Substitutions in a minibinder against FliS

The target was the flagellar secretion chaperone FliS from Succinivibrionaceae.

Target sequence: MYGRNLRAYQKTNLEAELSVADPHRIVQMMFEGLLERLAQIKGAIERKDYAYKADRVTKALGIVNGLQSALDRSQDPELYERMYALYDYLKELINRASMDLTMEPLDEAARLIAPIKQAWDKITPEAKAEAYARQHG

Starting binder: SEKERRKEDILDDLAPKLQKAAKIEQAIIDKLRKEGASEKAIKKVRKKFGPKRNAIMREAFKKIQEVENE

The predicted pose of the binder on its target:
């Protein structure tokens, strides 16, 4: 009883931190990187630096694809479908800005990302508690 | 700086790994649907791939921590 309960407690605490903190922080960094790359595309368009623009567009699209691929449908399929469609729309906006050499689609992309990132930044305490509670079984 | 460039590279490498895992998951689900598999079988596949994506992200985070701790 003692060793089994102690081991279960240690495993639950470790798994909650690893499964919640690390992936959560990586996703935060992906949002930060995406916003930075959107700003870099805008600057490249302004300077007519089209080689740098193409490179930054490729990297921005890569981040959006990564975020989209990180979505987990198993918990909330309706939210999954909305977020999946939103990430598709972000890719359309980035491609439009690049093709048309305009900045307005990038401003819209940033406006859409900001509240999602804000909500993600606020999840940490509840996600931690939920993960811990689930792993106690 | 050099540290920031290395962290950027780690994030750039992460994205295609997540995409590859998502493509494998979708290919399995598409095949199962074509074969008439139940929604339960499809749900099992989706539950299997959540931990795989988390492991990919966790590996990237470890690499980033190593860069930060140098």
């Amino acid at each position: 009883m003692y060793g089994r309960n102690l081991r279960a407690y240690q495993k639950t605490n470790l798994e909650a931190e690893l499964s919640v903190a690390d992936p959560h922080r990586i996703v935060q960094m992906m949002f930060e990187g995406l916003l930075e790359r959107l700003a870099q595309i805008k600057g490249a368009i302004e300077r007519k630096d089209y080689a740098y623009k193409a490179d930054r567009v490729t990297k921005a699209l890569g981040i959006v694809n990564g975020l989209q691929s990180a979505l987990d449908r198993s918990q909330d399929p309706e939210l999954y479908e909305r977020m999946y469609a939103l990430y598709d729309y972000l890719k359309e906006l980035i491609n439009r800005a690049s093709m048309d050499l305009t900045m307005e689609p990038l401003d819209e992309a940033a406006r859409l990302i900001a509240p999602i990132k804000q909500a993600w930044d606020k999840i940490t305490p509840e996600a931690k508690a939920e993960a811990y509670a689930r792993q106690h079984g | 700086s050099e540290k920031e460039r290395r962290k950027e590279d780690i994030l750039d490498d992460l994205a295609p790994k997540l995409q590859k895992a998502a493509k494998i998951e979708q290919a399995i689900i598409d095949k199962l649907r074509k074969e008439g598999a139940s929604e339960k079988a499809i749900k099992k596949v989706r539950k299997k791939f959540g931990p795989k994506r988390n492991a990919i992200m966790r590996e990237a985070f470890k690499k980033i921590q190593e860069v930060e701790n140098e």

None of these binders was made or assayed, so all structures and binding effects are predictions.

The first variant combined E8→N and G50→N. E8, on the binder's first helix, formed salt bridges with target R37 and R56, while G50, on the second, grazed target D72. Predicted binding was reduced. The pose shifted, with N8 hydrogen bonding to target E36 and R37 and N50 brushing target S69. Losing the salt bridges probably hurt, and the starting design remained the baseline.

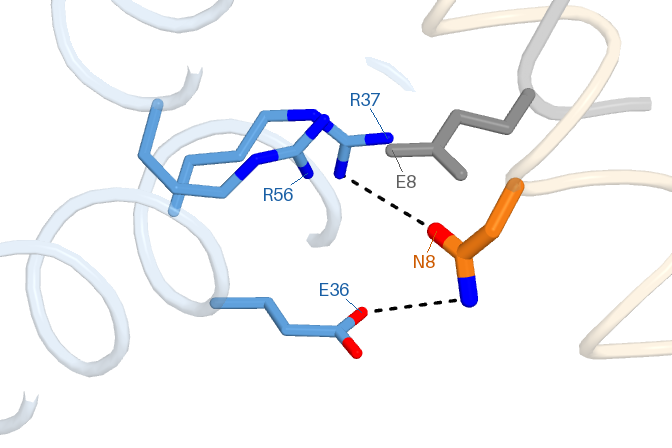
E8→N with target E36, R37 and R56 (old side chain gray, new orange, target residues blue). The close-ups each come from a single predicted structure, whose polar contacts are dashed; the description keeps to bonds found in a majority of the models.

Next, E8→D shortened that acid, and F61→K replaced a second-helix ring lying against target D22, R25 and I26. This variant was a poorer predicted binder. In a shifted pose, D8 kept only the R37 bridge, while K61 touched target A21 and hydrogen bonded to the V20 backbone. Contacts with target P23 and A70 also disappeared. Shorter reach or lost ring packing could have been responsible.

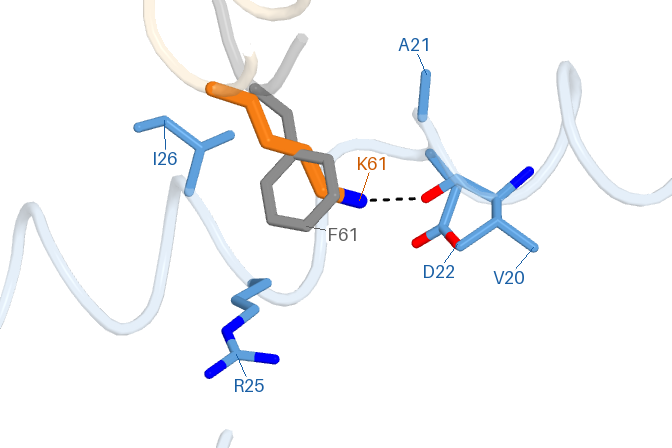
F61→K with target V20, A21, D22, R25 and I26.

F61→L replaced the same ring alongside Q19→F, at a first-helix glutamine resting on target N65. The model rated this variant much less likely to bind. It could not be placed reliably, leaving no contacts to explain why.

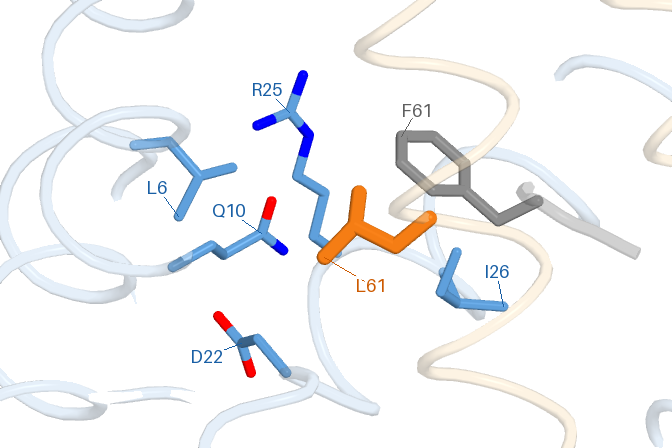
F61→L with target L6, Q10, D22, R25 and I26.

E8→K reversed the charge facing target R37 and R56, and L18→Y enlarged a first-helix leucine sitting on target G66. The pair was expected to hurt badly. No dependable pose emerged, though repulsion from the arginines and crowding against the glycine's backbone were both plausible.

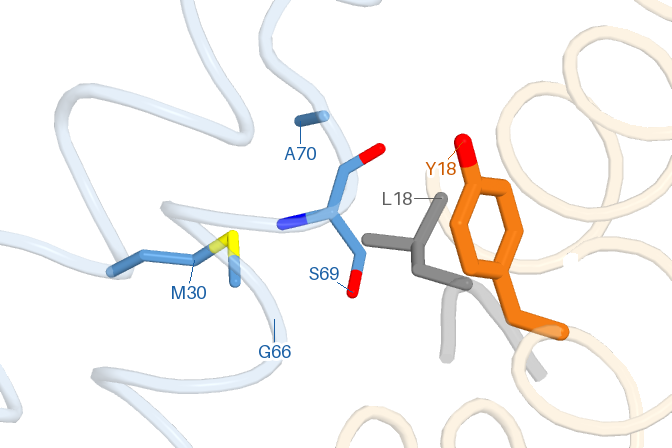
L18→Y laid onto the earlier design's pose, with target M30, G66, S69 and A70.

F61→H changed the ring on target D22, R25 and I26, while nearby I64→V trimmed a side chain touching target M29. Predicted binding improved, and both entered the baseline. H61 lay against R25 and hydrogen bonded to the D22 backbone, and V64 still reached M29. Binder L11 gained target I26, and binder L14 gained target I26 and M30. A compact polar ring may have suited this partly charged patch, though neither substitution was tried alone.

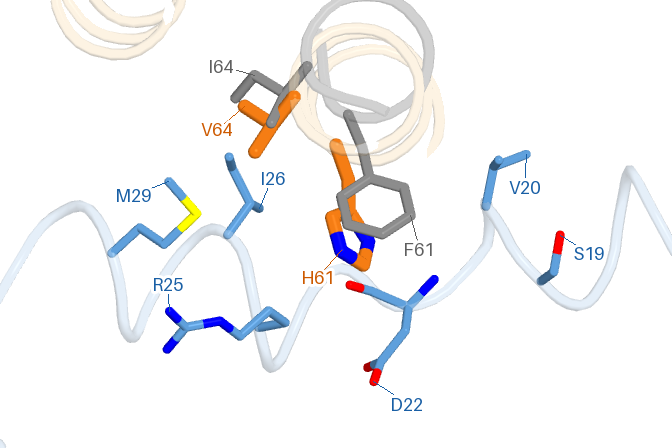
F61→H and I64→V with target S19, V20, D22, R25, I26 and M29.

R46→Y and M57→K followed, both on the second helix. R46 had pressed against the similarly charged target R73, and M57 against target P23 and I26. The result was a better predicted binder and became the baseline. Y46 contacted target R73 and S74, and K57 kept methionine's partners. Binder R53 gained a hydrogen bond to the target S69 backbone, and binder N54 regained contact with P23. Relief of charge repulsion was a likely contributor.

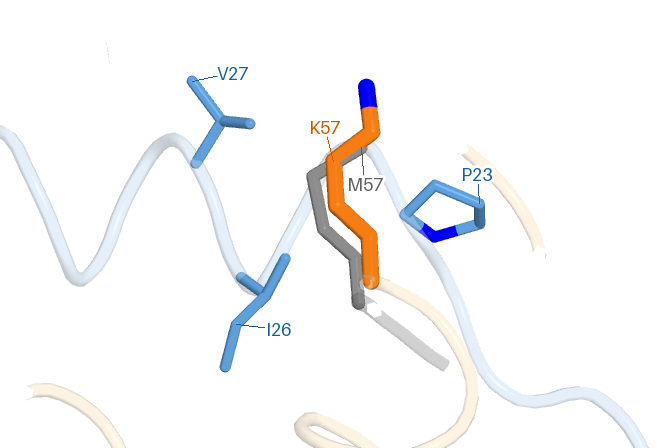
M57→K with target P23, I26 and V27.

L11→K, on its own, replaced the first-helix leucine lying on target I26 and M29. Predicted binding was sharply reduced. The binder shifted, and K11 formed a salt bridge with target E36. That ion pair apparently could not make up for the lost hydrophobic packing.

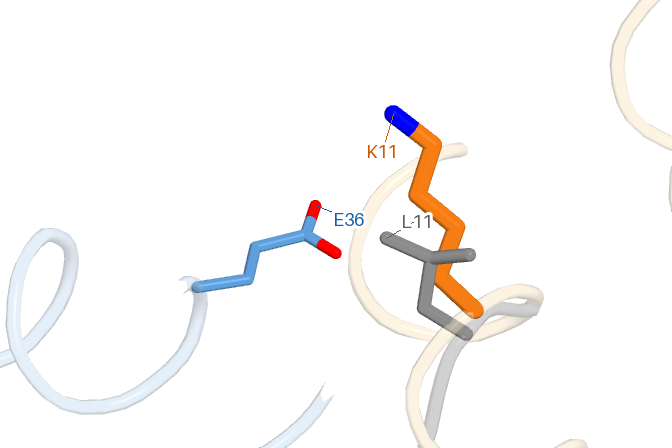
L11→K with target E36, the old binder laid onto the new pose.

E8→K returned with H61→Y. E8 had bridged target R37 and R56 while sitting near E36, and H61 had touched target A21, D22, R25 and I26. This was predicted to be very harmful. K8 paired with E36 instead of the arginines, Y61 kept most of the packing without the D22 backbone hydrogen bond, and binder D12 lost its bridge to target K59. Any of these polar losses could have mattered.

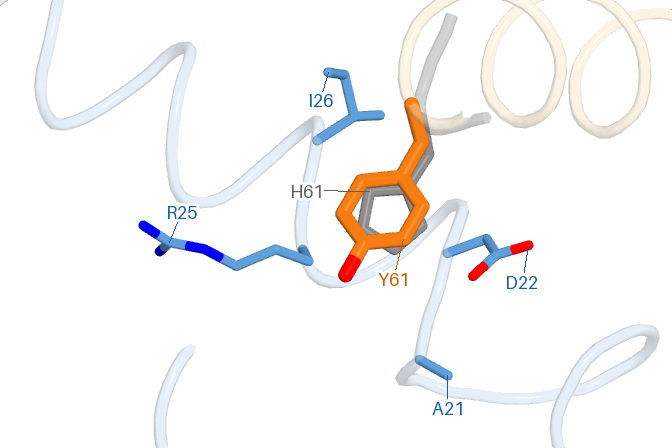
H61→Y with target A21, D22, R25 and I26.

L18→I altered the leucine over target G66, and K47→E a second-helix lysine skimming target S74. By the model, binding became far less likely. I18 met target S69 and A70 instead of G66, while E47 stayed peripheral. Leucine's shape may have fitted the glycine surface better, but the charge reversal could not be excluded.

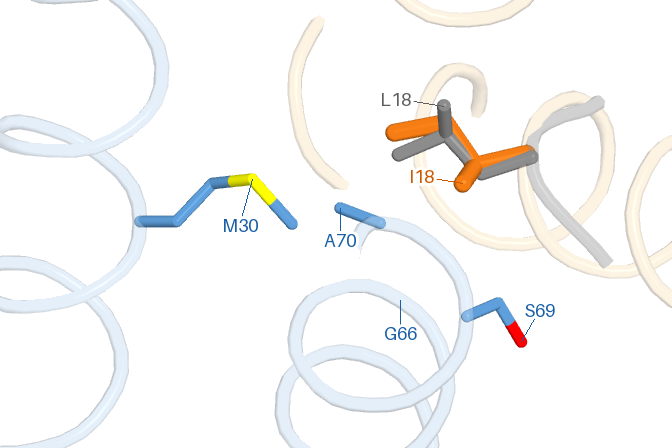
L18→I with target M30, G66, S69 and A70.

Another variant joined L14→I, on the first helix against target I26 and M30, with R58→Y, on the second against target A21 and P23. It was a much poorer predicted binder. I14 kept both partners, and Y58 kept A21 but traded P23 for target Y132. These modest changes did not explain so large a drop.

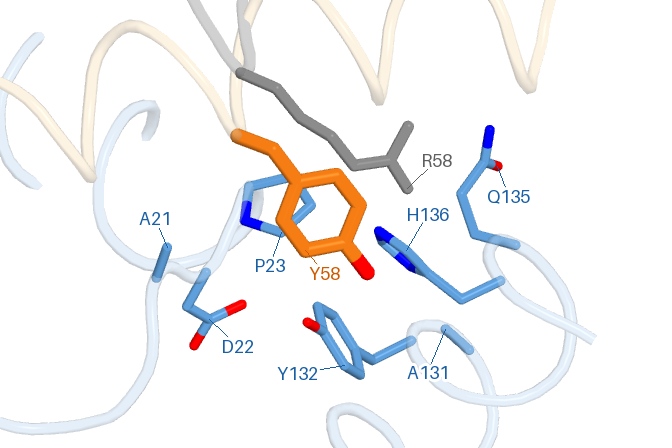
R58→Y with target A21, D22, P23, A131, Y132, Q135 and H136.

I24→E changed a first-helix residue with no consistent target contact. It was predicted to be helpful and was carried into the baseline. E24 made no lasting contact either, and binder D12 lost its bridge to target R37, so the interface offered no explanation. Glutamate may simply have suited an exposed position.

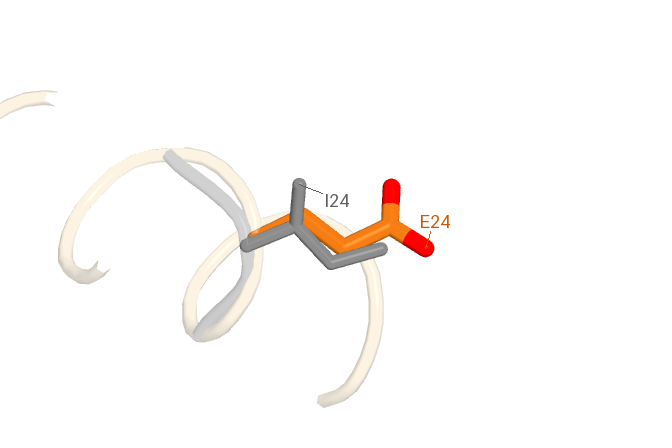
I24→E, with no target residue near enough to draw.

L14→V shortened the leucine on target I26 and M30, while A60→T enlarged a second-helix alanine that also touched I26. Together they were expected to hurt. T60 stayed on I26, but V14 reached only M30, suggesting that valine was too short to span the hydrophobic patch.

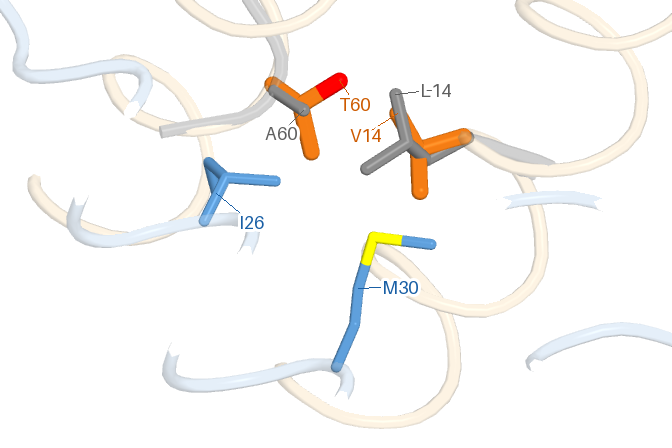
L14→V and A60→T with target I26 and M30.

Y46→R restored arginine where tyrosine had met target R73 and S74, and K62→R changed a second-helix lysine grazing target A21. Predicted binding was reduced. R46 lost S74 and again put a positive charge beside R73, while R62 brushed target V20 and A21. That repulsion probably outweighed new contacts from binder L18 to target M30 and binder Q65 to target V20, as well as binder R33 no longer lying near R73.

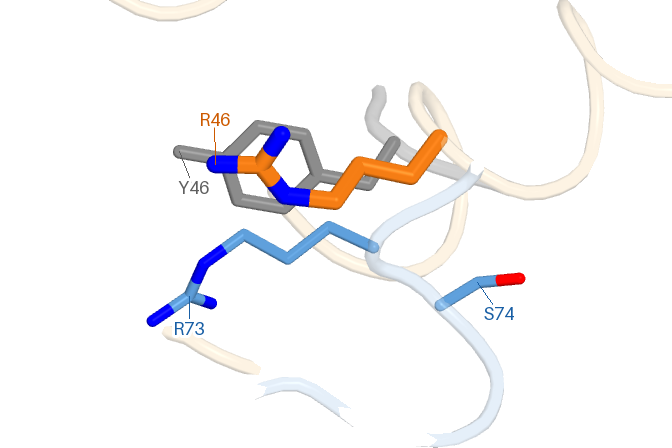
Y46→R with target R73 and S74.

K62→R was then paired with K43→Q on the same helix, where the lysines had only skimmed target A21 and S74, respectively. Predicted binding was essentially unchanged, and the baseline stood. Q43 hydrogen bonded to the S74 backbone, R62 settled on A21, and binder R58 reached target Y132 and H136. These peripheral contacts seemed to add little.

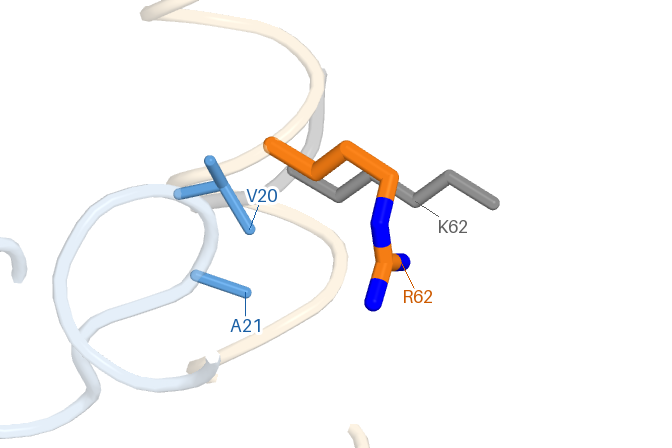
K62→R with target V20 and A21.

R53→K replaced a second-helix arginine that touched target A70 and hydrogen bonded to the S69 backbone. It was predicted to be harmless, but was not kept. K53 preserved both interactions, packed against S69 and also bonded to the target L71 backbone, while binder H61 lost target A21. Either long, basic hydrogen bond donor appeared adequate.

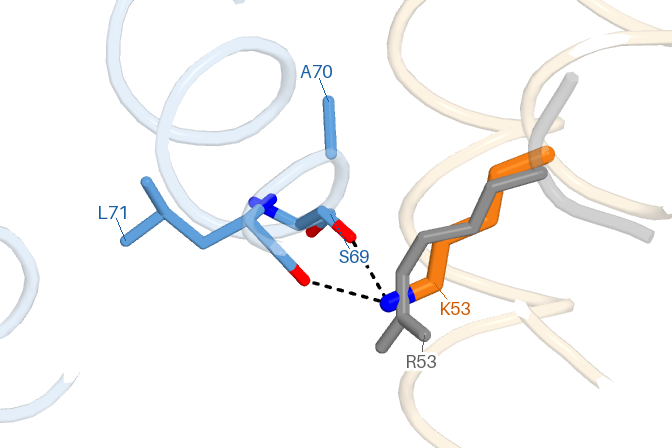
R53→K with target S69, A70 and L71.

K62→R was also tried alone, at the lysine just within reach of target A21. The variant was about as likely to bind, by the model, and was not adopted. R62 rested on A21, and binder R58 gained target Y132. This neutrality pointed to Y46→R as the harmful half of the earlier pair.

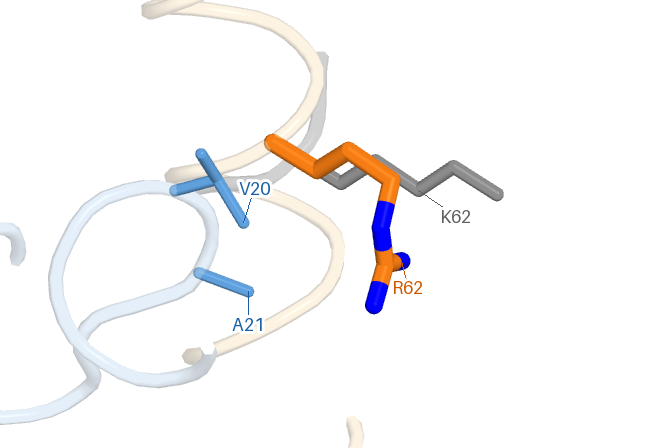
K62→R beside target V20 and A21.

R58→Y, at the arginine on target A21 and P23, was combined with Q65→Y, at a second-helix glutamine lightly touching target S19, V20 and A21. The pair was predicted to be harmful. Y58 kept both partners and added packing and a backbone hydrogen bond with the target's L18, while Y65 lay on V20. The contacts gave no clear reason, although both variants carrying Y58 lost ground.

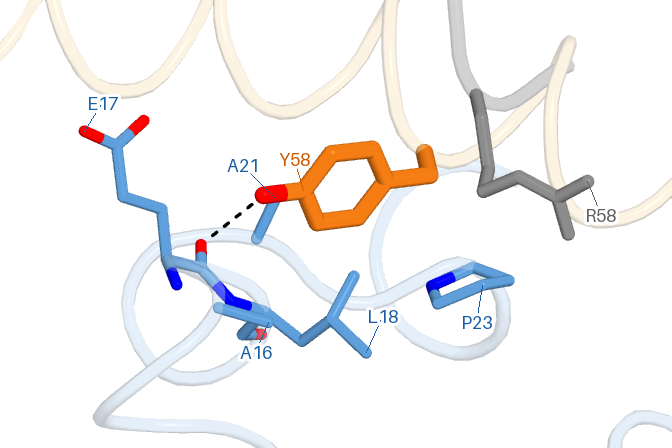
R58→Y with target A16, E17, L18, A21 and P23.

The best design overall, a far better predicted binder than the start, carried I24→E, R46→Y, M57→K, F61→H and I64→V.

Final binder: SEKERRKEDILDDLAPKLQKAAKEEQAIIDKLRKEGASEKAIKKVYKKFGPKRNAIKREAHKKVQEVENE

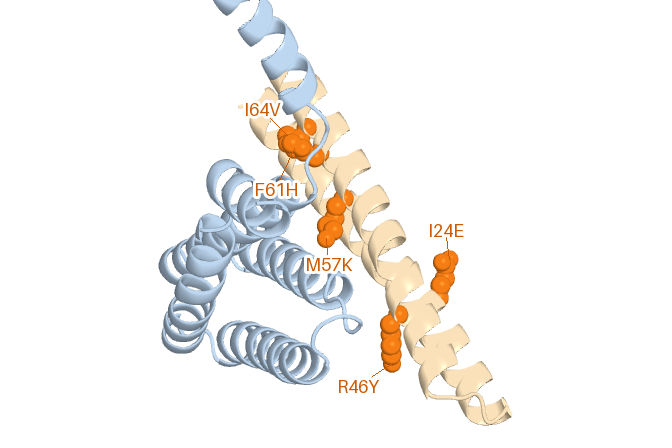
The final complex, with the target pale blue, the binder pale orange and side chains differing from the start as orange spheres.

The predictions favored hydrophobic cover for target I26, M29 and M30, supplied by binder L11 and L14 with A60 and V64 alongside, plus leucine at binder position 18 over target G66. Around this core, they favored acids facing basic residues, with binder E8 bridging target R37 and R56 and binder D12 bridging target K59. On the second helix, the preferred design placed uncharged Y46 against target R73, K57 across target P23 and I26, and the small polar ring of H61 at the target D22 backbone. Arginine or lysine served at binder position 53, and glutamate was preferred to isoleucine at noncontacting position 24.

The clearest things to avoid in the binder, by these predictions, were lysine at 11 and arginine at 46. Replacing E8, L14 or L18, or putting tyrosine at 58, also fared poorly, though only ever alongside another substitution. Extra contacts at the rim brought no predicted gain by themselves.